Scientist: The target is cell division protein ZapA from Bacteroidales: MNDKLKINLIIAGSSHTLFIKPEEEELIRKAAKLIEIKLANYTGRLGADKTKTQQDFLSMTALELSYAYLKMKESRDVDMLAQSIKELDEDLGGYLKND

The starting antibody Fv, numbered sequentially along each of its heavy (HC) and light (LC) chains, is: VH: QVQLQQSGAELVRAGSSVKMSCKASGYTFTDYDMNWVKQRPGQGLEWIGYIDPGSGDTSYNEKFKGKTTLTVDRSSSTAYMQLRSLTSEDAAVYFCARGPPRVFVWSTSRFPSWGQGTTLTVSS VL: DIQMTQTTSSLSASLGDRVTISCRASQDVFYDLNWYQQKPDGTVKLLIYYAIFLHSGVPSRFSGSGSGTDYSLTISNLEHEDIATYFCQQNLSLSPTFGGGTKLEIK

Folding the sequences together gives this model.
């Protein structure tokens, strides 16, 4: 585990220990922050509904972020297809191929 | 087709109150929050708050608490905004705007549909 | 609150031009940013949501880009009907905030 950094994240009140590449720490902390923001939004908007729990809000958070990921991936796939149709210089290839 | 029809321009004396309306059509009124937005002349847009037409629950920008009361009449699909204790700083154009679905507030636009605006002029 | 800044308050361009309007957030908004068009008569329309997606019925000459704190709206092949003020709006928090607007004029 050379070059690994040990960090602790608090997500939804739970502590999580991760061993990460140092260059990824900023992105991983941003991801945790985004989860907390969406969880707080669902709790603030729907928290009065007594039939809803924190697990429901975490599920809604996960669904939202997964949907956003898939929608953005779909957009990139269309862009890559359009590029392939052009029959253009291979130097332009690979803009999105390493996702 | 979603339409938000706002009440006409108002000229109101400083210190008094005004109540303006926003009639919704083309969608299920209780499925979406109704938002209100202020625009002073030559200035940007300020979010005032929203009301859930189903429950009557409201959420206000802290800046507008005490100034503003949001209500609905579900039978007429109409949202109302009351402003109290009017001053010259309340003179503005006020928009209603349909908010996101109550259950799923992700990635959808925040304000896909806007009313035409109600101009408020405050006299002394 | 998340502050949204549009440093260019006014912009002049010619018909057919490509223009770019910038927006900066006081913190990362994770693509949760919208663009609106306000016509001279005061009517407001949604153009772009989630930084890059066109709202239904919006011409394809409009596009959005950016990430983190810096986002842009681009209008290609400028038309007369594009005379308007353009606002960005962060949609990340329950208290949405708007940029100050960029007024676009055709010379």
């Amino acid at each position: 585990m050379n070059d690994k950094l040990k960090i602790n994240l608090i997500i939804a009140g739970s502590s999580h220990t991760l061993f990460i590449k140092p260059e990824e720490e900023e992105l991983i902390r941003k991801a945790a922050k985004l989860i907390e923001i969406k969880l707080a939004n669902y709790t603030g908007r729907l928290g009065a509904d007594k039939t809803k729990t924190q697990q429901d809000f975490l599920s809604m958070t996960a669904l939202e972020l997964s949907y956003a990921y898939l929608k953005m991936k779909e957009s990139r796939d269309v862009d890559m297809l359009a590029q392939s149709i052009k029959e253009l210089d291979e130097d332009l290839g690979g803009y999105l191929k390493n996702d | 087709q979603v339409q938000l029809q706002q009440s006409g321009a108002e000229l109101v004396r400083a210190g008094s109150s005004v109540k303006m309306s926003c009639k919704a059509s083309g969608y299920t009124f209780t499925d979406y929050d109704m938002n209100w937005v202020k625009q002073r002349p030559g200035q940007g847009l300020e979010w005032i708050g929203y009301i859930d037409p189903g429950s009557g629950d409201t959420s206000y920008n802290e800046k507008f608490k005490g100034k503003t009361t949001l209500t609905v009449d579900r039978s007429s699909s109409t949202a109302y905004m009351q402003l109290r204790s009017l001053t010259s700083e309340d003179a503005a154009v006020y928009f209603c705007a349909r908010g996101p679905p109550r259950v799923f507030v992700w990635s959808t636009s925040r304000f896909p549909s806007w009313g035409q605006g109600t101009t408020l002029t405050v006299s002394s | 609150d998340i502050q949204m800044t549009q440093t260019t308050s006014s912009l002049s361009a010619s018909l057919g031009d490509r223009v770019t309007i910038s927006c900066r957030a006081s913190q990362d908004v994770f693509y949760d940013l919208n663009w609106y068009q306000q016509k001279p008569d005061g009517t407001v329309k949604l153009l772009i949501y989630y930084a890059i997606f066109l709202h239904s019925g919006v011409p394809s000459r409009f596009s959005g880009s950016g990430s983190g704190t810096d986002y842009s709206l681009t209008i290609s092949n400028l038309e007369h009907e594009d005379i308007a003020t353009y606002f960005c709006q962060q949609n990340l928090s329950l208290s949405p905030t708007f940029g100050g607007g960029t007024k676009l004029e055709i010379k």

Colleague: Every structure and binding effect here is computed, not measured.

Scientist: The first round is HC Arg102→Ser, in CDR-H3, where the arginine only grazes target Arg45 and Leu46. What happens?

Colleague: The variant is predicted to bind more tightly and becomes the working design. Ser102 forms a backbone hydrogen bond with target Arg45, and LC Phe53 gains contact with target Ser75. Removing a positive charge near Arg45 may help the loop settle.

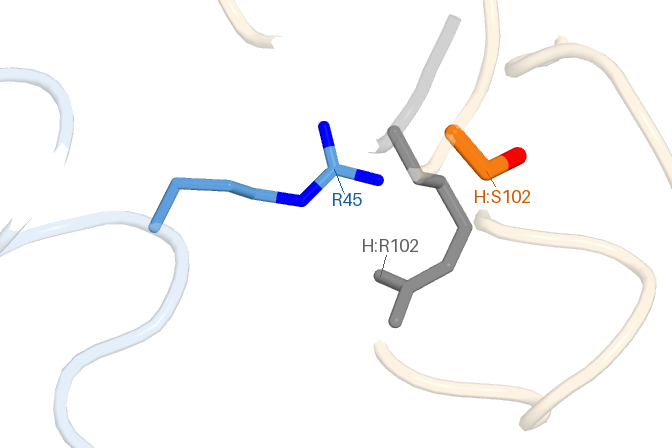
HC Arg102→Ser beside target Arg45, with the old side chain gray, the new one orange and the target blue. These views use one predicted model apiece and draw its polar contacts as dashes; the text follows the consensus of the predictions, so the two can differ.

Scientist: LC Tyr50, in CDR-L2, rests against target Ala68 and Met72. What about LC Tyr50→His?

Colleague: Predicted binding is about the same, so tyrosine stays. Histidine keeps only Met72, but HC Trp106 picks up target Leu63, and HC Ser107 reaches target Asn41 and Tyr42, perhaps compensating.

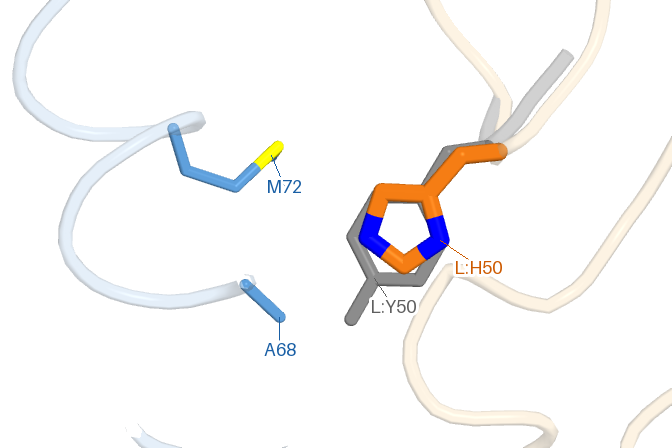
LC Tyr50→His with target Ala68 and Met72.

Scientist: And LC Phe30→Val? That CDR-L1 ring lies against target Lys30 and Leu34.

Colleague: This one is predicted to bind far more weakly and is dropped. No reliable binding arrangement emerges, so its contacts are unknown. Valine may be too short to cover the leucine and the lysine's hydrocarbon stem.

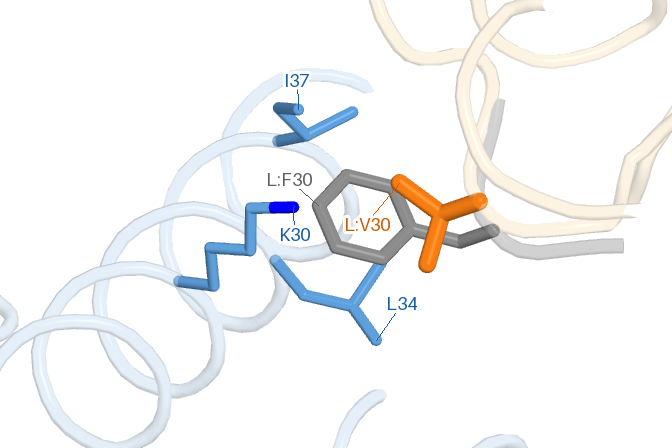
LC Phe30→Val, overlaid on the earlier pose, with target Lys30, Leu34 and Ile37.

Scientist: In CDR-H3, HC Trp106 contacts target Glu64 and Tyr67. How does HC Trp106→Tyr fare?

Colleague: Modelled binding is essentially unchanged, and tryptophan remains. Tyrosine only brushes target Tyr42 and Glu64, so the contacts don't explain why it does as well.

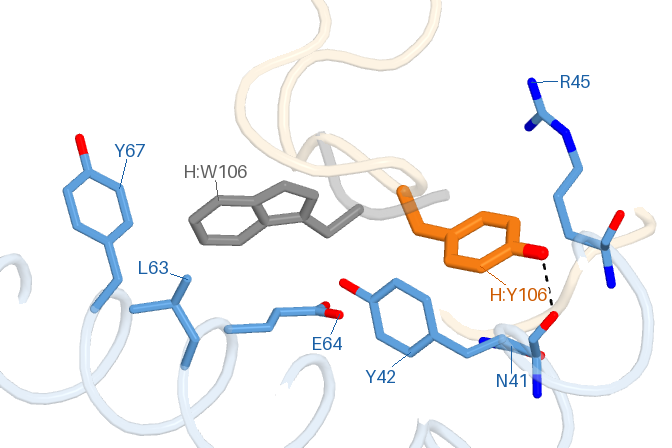
HC Trp106→Tyr with target residues including Tyr42, Glu64 and Tyr67.

Scientist: LC Leu92, in CDR-L3, sits against target Ile37 and has a backbone hydrogen bond with target Asn41. What does LC Leu92→Met do?

Colleague: It is predicted to bind far more weakly, so leucine stays. The antibody can't be placed with confidence. Methionine is also hydrophobic, which suggests that leucine's branched shape matters.

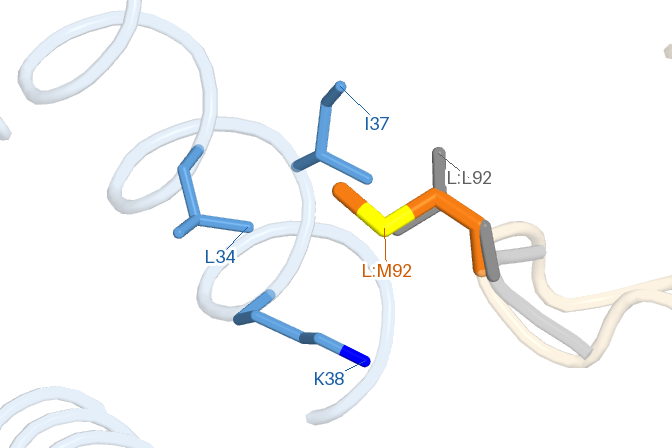
LC Leu92→Met with target Leu34, Ile37 and Lys38.

Scientist: And LC Leu92→Gln, replacing that same leucine beside target Ile37 and Asn41?

Colleague: The prediction is that it binds more weakly, and it is set aside. The antibody sits differently, with glutamine hydrogen-bonding to Asn41 but leaving Ile37. A polar amide is probably a poor partner for that isoleucine.

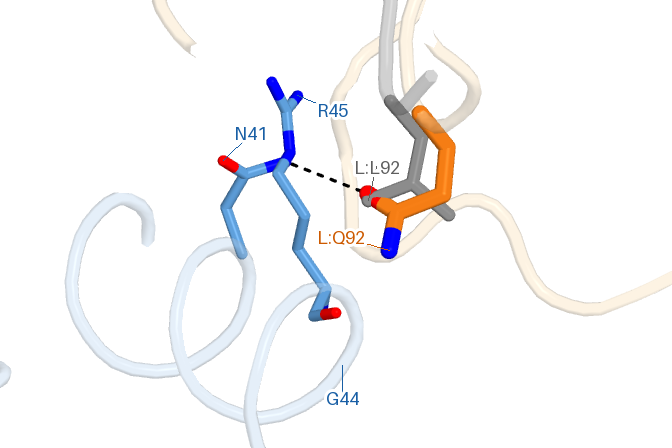
LC Leu92→Gln, with the old binder overlaid on the new pose, near target Asn41, Gly44 and Arg45.

Scientist: The next round combines HC Ser102→Arg, HC Val105→Leu and LC Ser93→Leu. Beforehand, Ser102 has its backbone bond with target Arg45, Val105 contacts target Tyr42 and Arg45, and Ser93 skims target Asn41.

Colleague: The combination is predicted to bind more tightly, and all three swaps enter the working design. HC Leu105 lies against target Asn41, Tyr42 and Arg45, with a backbone hydrogen bond to Tyr42. The restored HC Arg102 has no stable contact, and LC Leu93 just grazes target Ile37 and Asn41. The longer reach of Leu105 is a plausible explanation, but no swap is isolated.

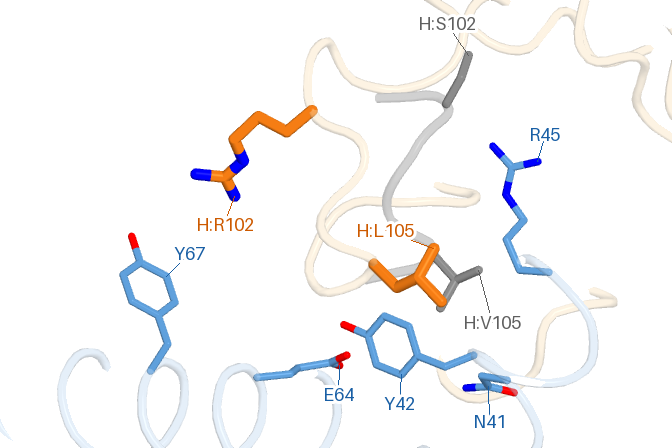
HC Val105→Leu and HC Ser102→Arg with target residues including Asn41, Tyr42 and Arg45.

Scientist: What about LC Leu94→Gln? This CDR-L3 leucine covers target Asn41, Gly44 and Arg45.

Colleague: That variant is expected to bind more weakly and isn't kept. Glutamine touches Asn41 and hydrogen-bonds to its backbone, but loses Gly44 and Arg45. The bond apparently can't replace nonpolar cover over the helix surface that glycine leaves exposed.

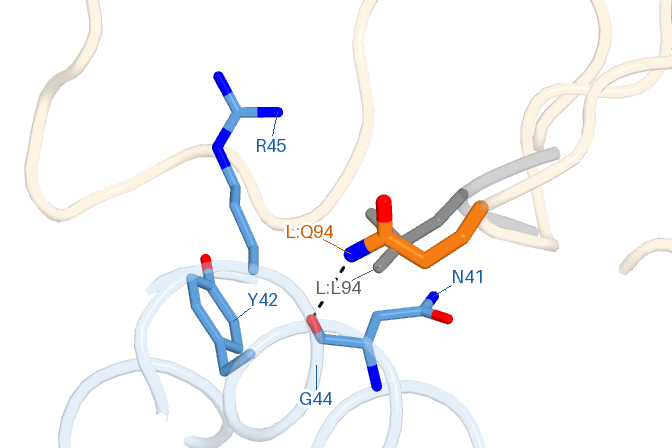
LC Leu94→Gln with target Asn41, Tyr42, Gly44 and Arg45.

Scientist: HC Tyr50, in CDR-H2, lies against target Arg45 and hydrogen-bonds to it. What comes of HC Tyr50→Trp?

Colleague: There is no clear change in predicted binding, so tyrosine stays. Tryptophan still contacts Arg45 without the hydrogen bond, suggesting that an aromatic face against the arginine is enough.

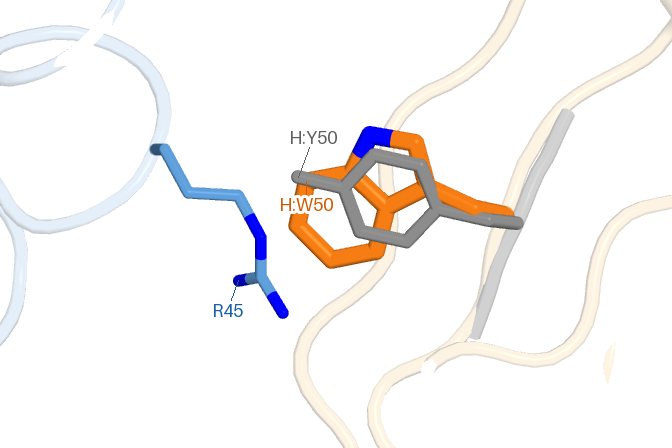
HC Tyr50→Trp with target Arg45.

Scientist: Now HC Leu105→Tyr, LC Ile52→Leu and LC Phe53→Gly come together. Leu105 holds target Asn41, Tyr42 and Arg45. In CDR-L2, Ile52 touches target Met72, and Phe53 spans target Lys71, Met72 and Ser75.

Colleague: The set is predicted to bind far more weakly and is discarded. HC Tyr105 contacts target Leu63 instead, and LC Leu52 keeps Met72, but LC Gly53 has no lasting contact. HC Trp106 loses target Glu64 and Ala68, LC Tyr50 loses Met72, and HC Arg102 nears the like-charged target Arg45. A displaced CDR-H3 and the missing phenyl ring could both contribute.

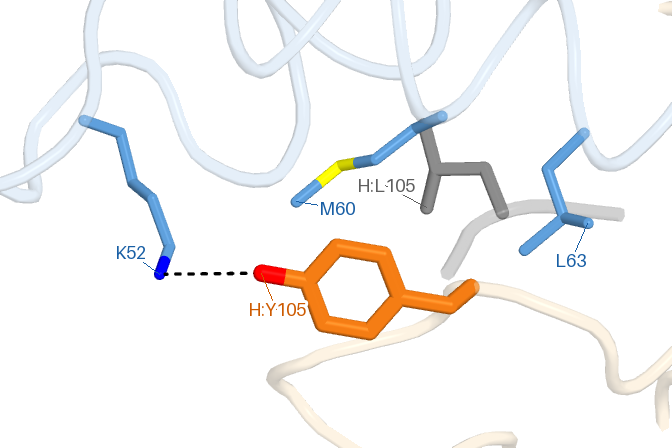
HC Leu105→Tyr, with the old binder overlaid on the new pose, near target Lys52, Met60 and Leu63.

Scientist: What about HC Leu105→Met, HC Trp106→His and LC Phe53→Arg? Leu105 and Phe53 start with those same contacts, and Trp106 lies along target Glu64, Tyr67 and Ala68.

Colleague: This variant is predicted to bind more weakly, so the working design stands. Met105 and His106 only skim target Tyr42 and Glu64, and LC Tyr50 loses target Ala68. Arg53 rests on target Lys71, hydrogen-bonding to its backbone and to target Ser75. Lost CDR-H3 packing may outweigh those bonds, though the swaps can't be separated.

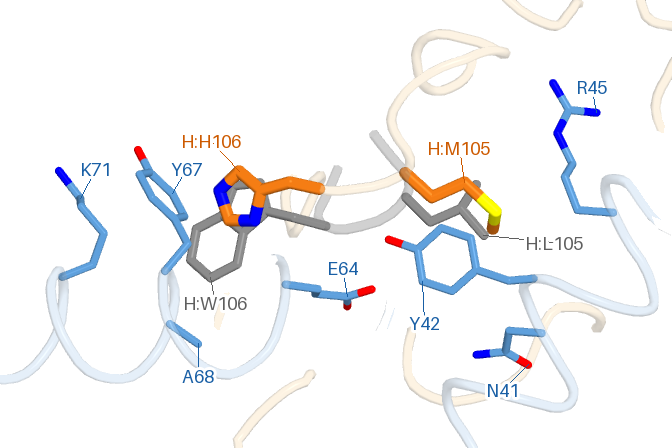
HC Leu105→Met and HC Trp106→His with target residues including Tyr42, Glu64 and Tyr67.

Scientist: And HC Leu105→Asp alone, at that spot against target Asn41, Tyr42 and Arg45?

Colleague: With aspartate, the antibody is modelled to bind more weakly, so leucine remains. Asp105 finds no steady partner, even in Arg45. HC Pro100 and Pro101 gain backbone hydrogen bonds with that arginine, while LC Leu94 loses target Gly44. The site seems to prefer hydrophobic packing to a short, charged group that is costly to pull from water.

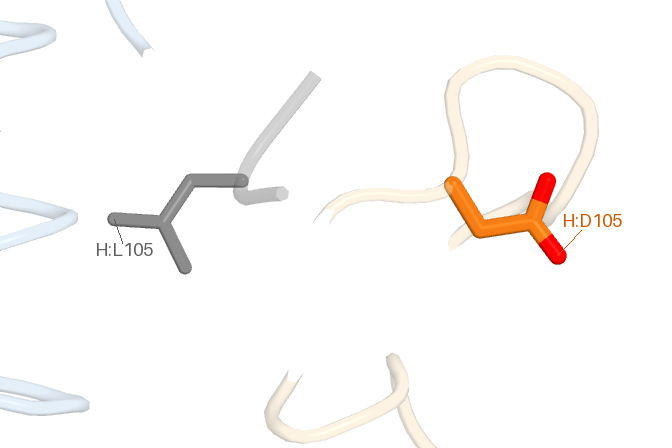
HC Leu105→Asp, with the old binder overlaid on the new pose.

Scientist: Next are LC Asp28→Trp, LC Leu92→Tyr and LC Leu94→Phe. Asp28, in CDR-L1, forms a salt bridge with target Lys30, and the leucines cover target Ile37, Asn41, Gly44 and Arg45.

Colleague: The result is predicted to bind far more weakly, and none of the swaps is kept. There is no dependable pose to inspect. Losing the salt bridge or crowding the helix with large rings could be responsible.

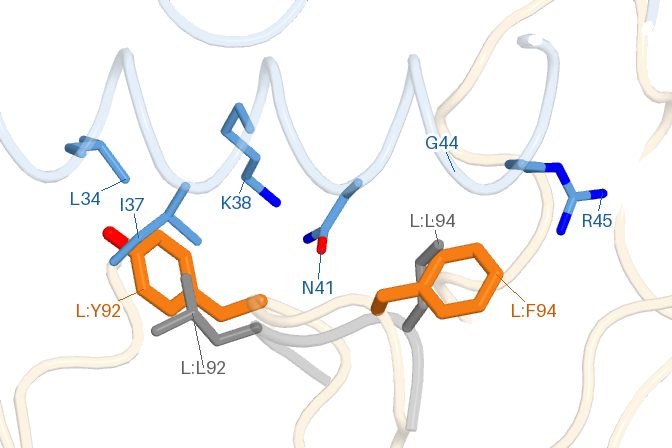
LC Leu92→Tyr and LC Leu94→Phe with target residues including Ile37, Asn41 and Gly44.

Scientist: LC Asp32, in CDR-L1, has a salt bridge with target Lys38 and sits near target Glu64. What does LC Asp32→Tyr do?

Colleague: It is predicted to bind more tightly and joins the working design. Tyrosine lies along Lys38 and hydrogen-bonds to Glu64. HC Trp106 adds a backbone hydrogen bond with Glu64 and contact with target Lys71. Replacing repulsion between two acids with a hydrogen bond and packing probably outweighs the lost salt bridge.

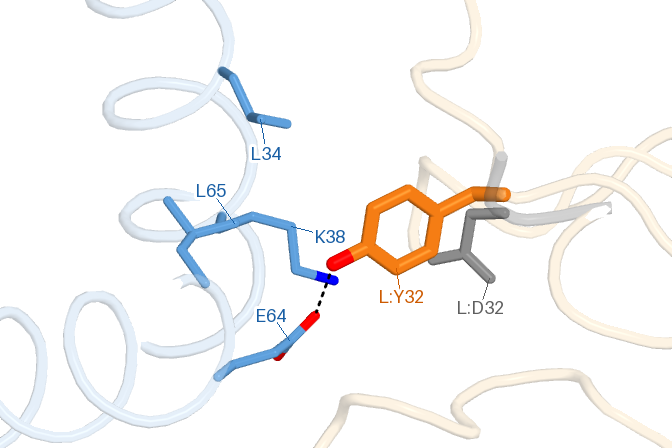
LC Asp32→Tyr with target Leu34, Lys38, Glu64 and Leu65.

Scientist: How about HC Arg102→Ile, LC Gln27→Pro and LC Tyr49→Phe? Arg102 now rests against target Arg45, Gln27 in CDR-L1 hydrogen-bonds to target Lys33, and Tyr49 in the framework grazes target Lys71.

Colleague: Predicted binding stays about level, so the round isn't carried forward. Ile102 brushes target Arg45 and Leu46, Pro27 and Phe49 make no stable contact, and HC Trp106 loses target Ala68. The lost contacts seem peripheral, unless opposing effects cancel.

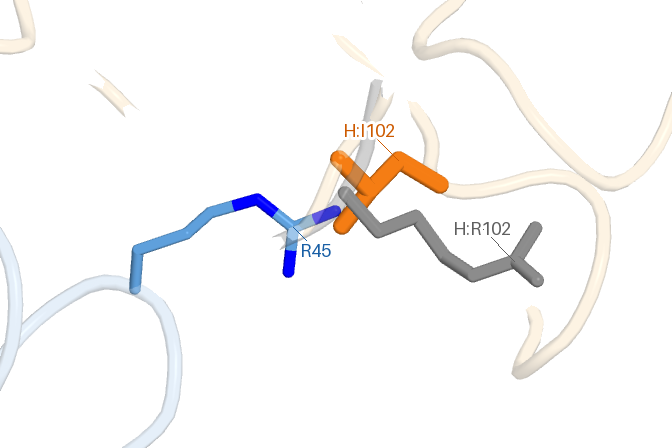
HC Arg102→Ile with target Arg45.

Scientist: Back at the tyrosine against target Ala68 and Met72, what happens with LC Tyr50→Trp?

Colleague: That design is expected to bind more weakly and is dropped. Tryptophan keeps both contacts and adds target Tyr67 and Lys71, while LC Tyr32 settles against target Glu64. However, HC Phe104 loses Glu64 and Tyr67, and HC Leu105 loses target Asn41. The larger ring may gain its space at CDR-H3's expense.

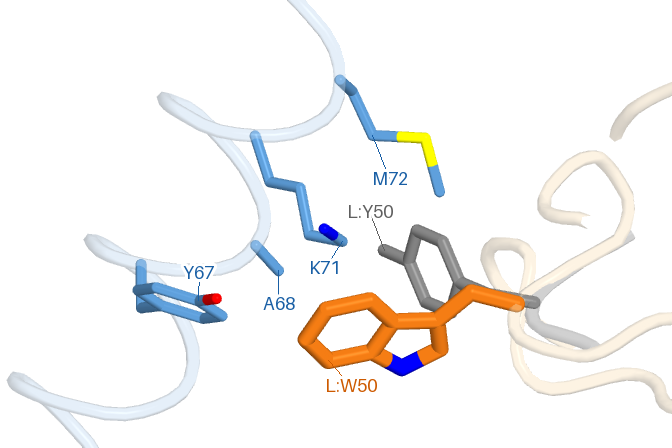
LC Tyr50→Trp with target Tyr67, Ala68, Lys71 and Met72.

Scientist: And HC Arg102→Asn, where the arginine leans on target Arg45?

Colleague: It is predicted to bind about as tightly, so arginine stays. Asparagine has no consistent contact, and HC Trp106 loses target Ala68. Position 102 seems tolerant in this setting.

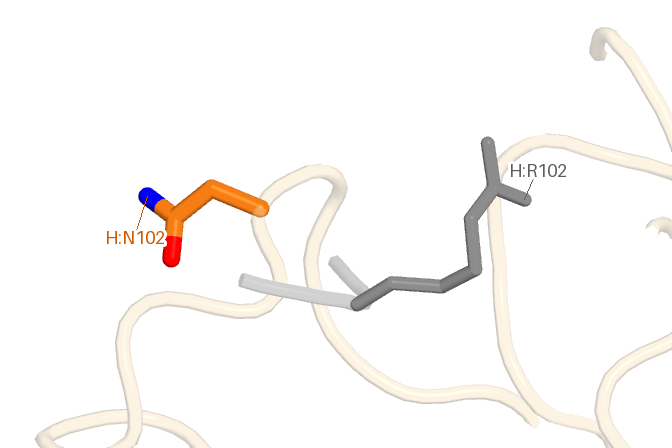
HC Arg102→Asn, with the old binder overlaid on the new pose.

Scientist: What about LC Tyr32→Glu? The tyrosine lies along target Lys38 and hydrogen-bonds to target Glu64.

Colleague: The glutamate variant is predicted to bind more weakly, so tyrosine remains. The salt bridge with Lys38 returns, but so does the negative charge beside Glu64, and HC Phe104 loses target Leu63, Glu64 and Tyr67. As with aspartate, repulsion is the likely cost.

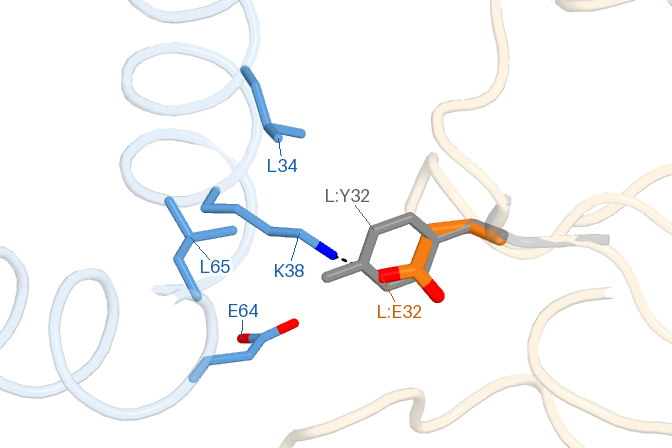
LC Tyr32→Glu with target Leu34, Lys38, Glu64 and Leu65.

Scientist: Which design is best overall?

Colleague: The working design with HC Val105→Leu, LC Asp32→Tyr and LC Ser93→Leu. It is predicted to bind far more tightly than the start, with a confidently modelled interface.

Its sequence is: VH: QVQLQQSGAELVRAGSSVKMSCKASGYTFTDYDMNWVKQRPGQGLEWIGYIDPGSGDTSYNEKFKGKTTLTVDRSSSTAYMQLRSLTSEDAAVYFCARGPPRVFLWSTSRFPSWGQGTTLTVSS VL: DIQMTQTTSSLSASLGDRVTISCRASQDVFYYLNWYQQKPDGTVKLLIYYAIFLHSGVPSRFSGSGSGTDYSLTISNLEHEDIATYFCQQNLLLSPTFGGGTKLEIK

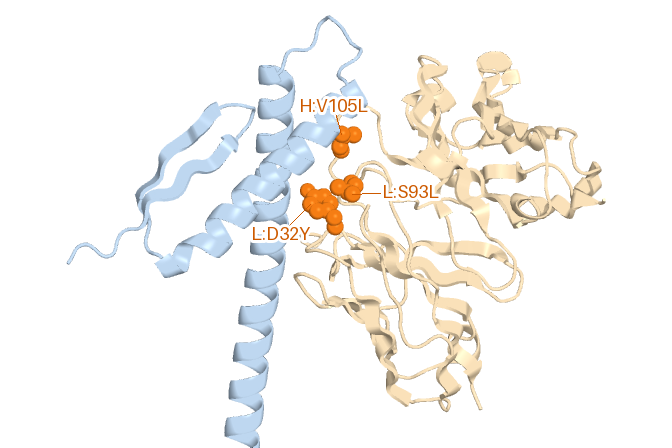
The final complex, with the target pale blue, the binder pale orange and side chains that differ from the start as orange spheres.

Scientist: So what does this target want from a binder?

Colleague: The predictions favor well-sized hydrophobic and aromatic side chains along its helices. In CDR-H3, that means HC Leu105 against target Asn41, Tyr42 and Arg45, and rings at HC 104 and 106 by target Glu64 and Tyr67. Arg45 also takes a salt bridge from HC Asp33 and an aromatic at HC 50.

On the light chain, they favor LC Phe30 against target Lys30 and Leu34, beside the LC Asp28 salt bridge, and leucines at LC 92 and 94 along target Ile37 to Gly44. LC Tyr31, Tyr50, Ile52 and Phe53 surround target Met72, and a neutral tyrosine at LC 32 suits both target Lys38 and Glu64.

They disfavor acids at LC 32 or HC 105, valine at LC 30, tryptophan at LC 50, methionine at LC 92, and glutamine at LC 92 or 94. A new contact appears worthwhile only when it costs little in existing packing or nearby repulsion.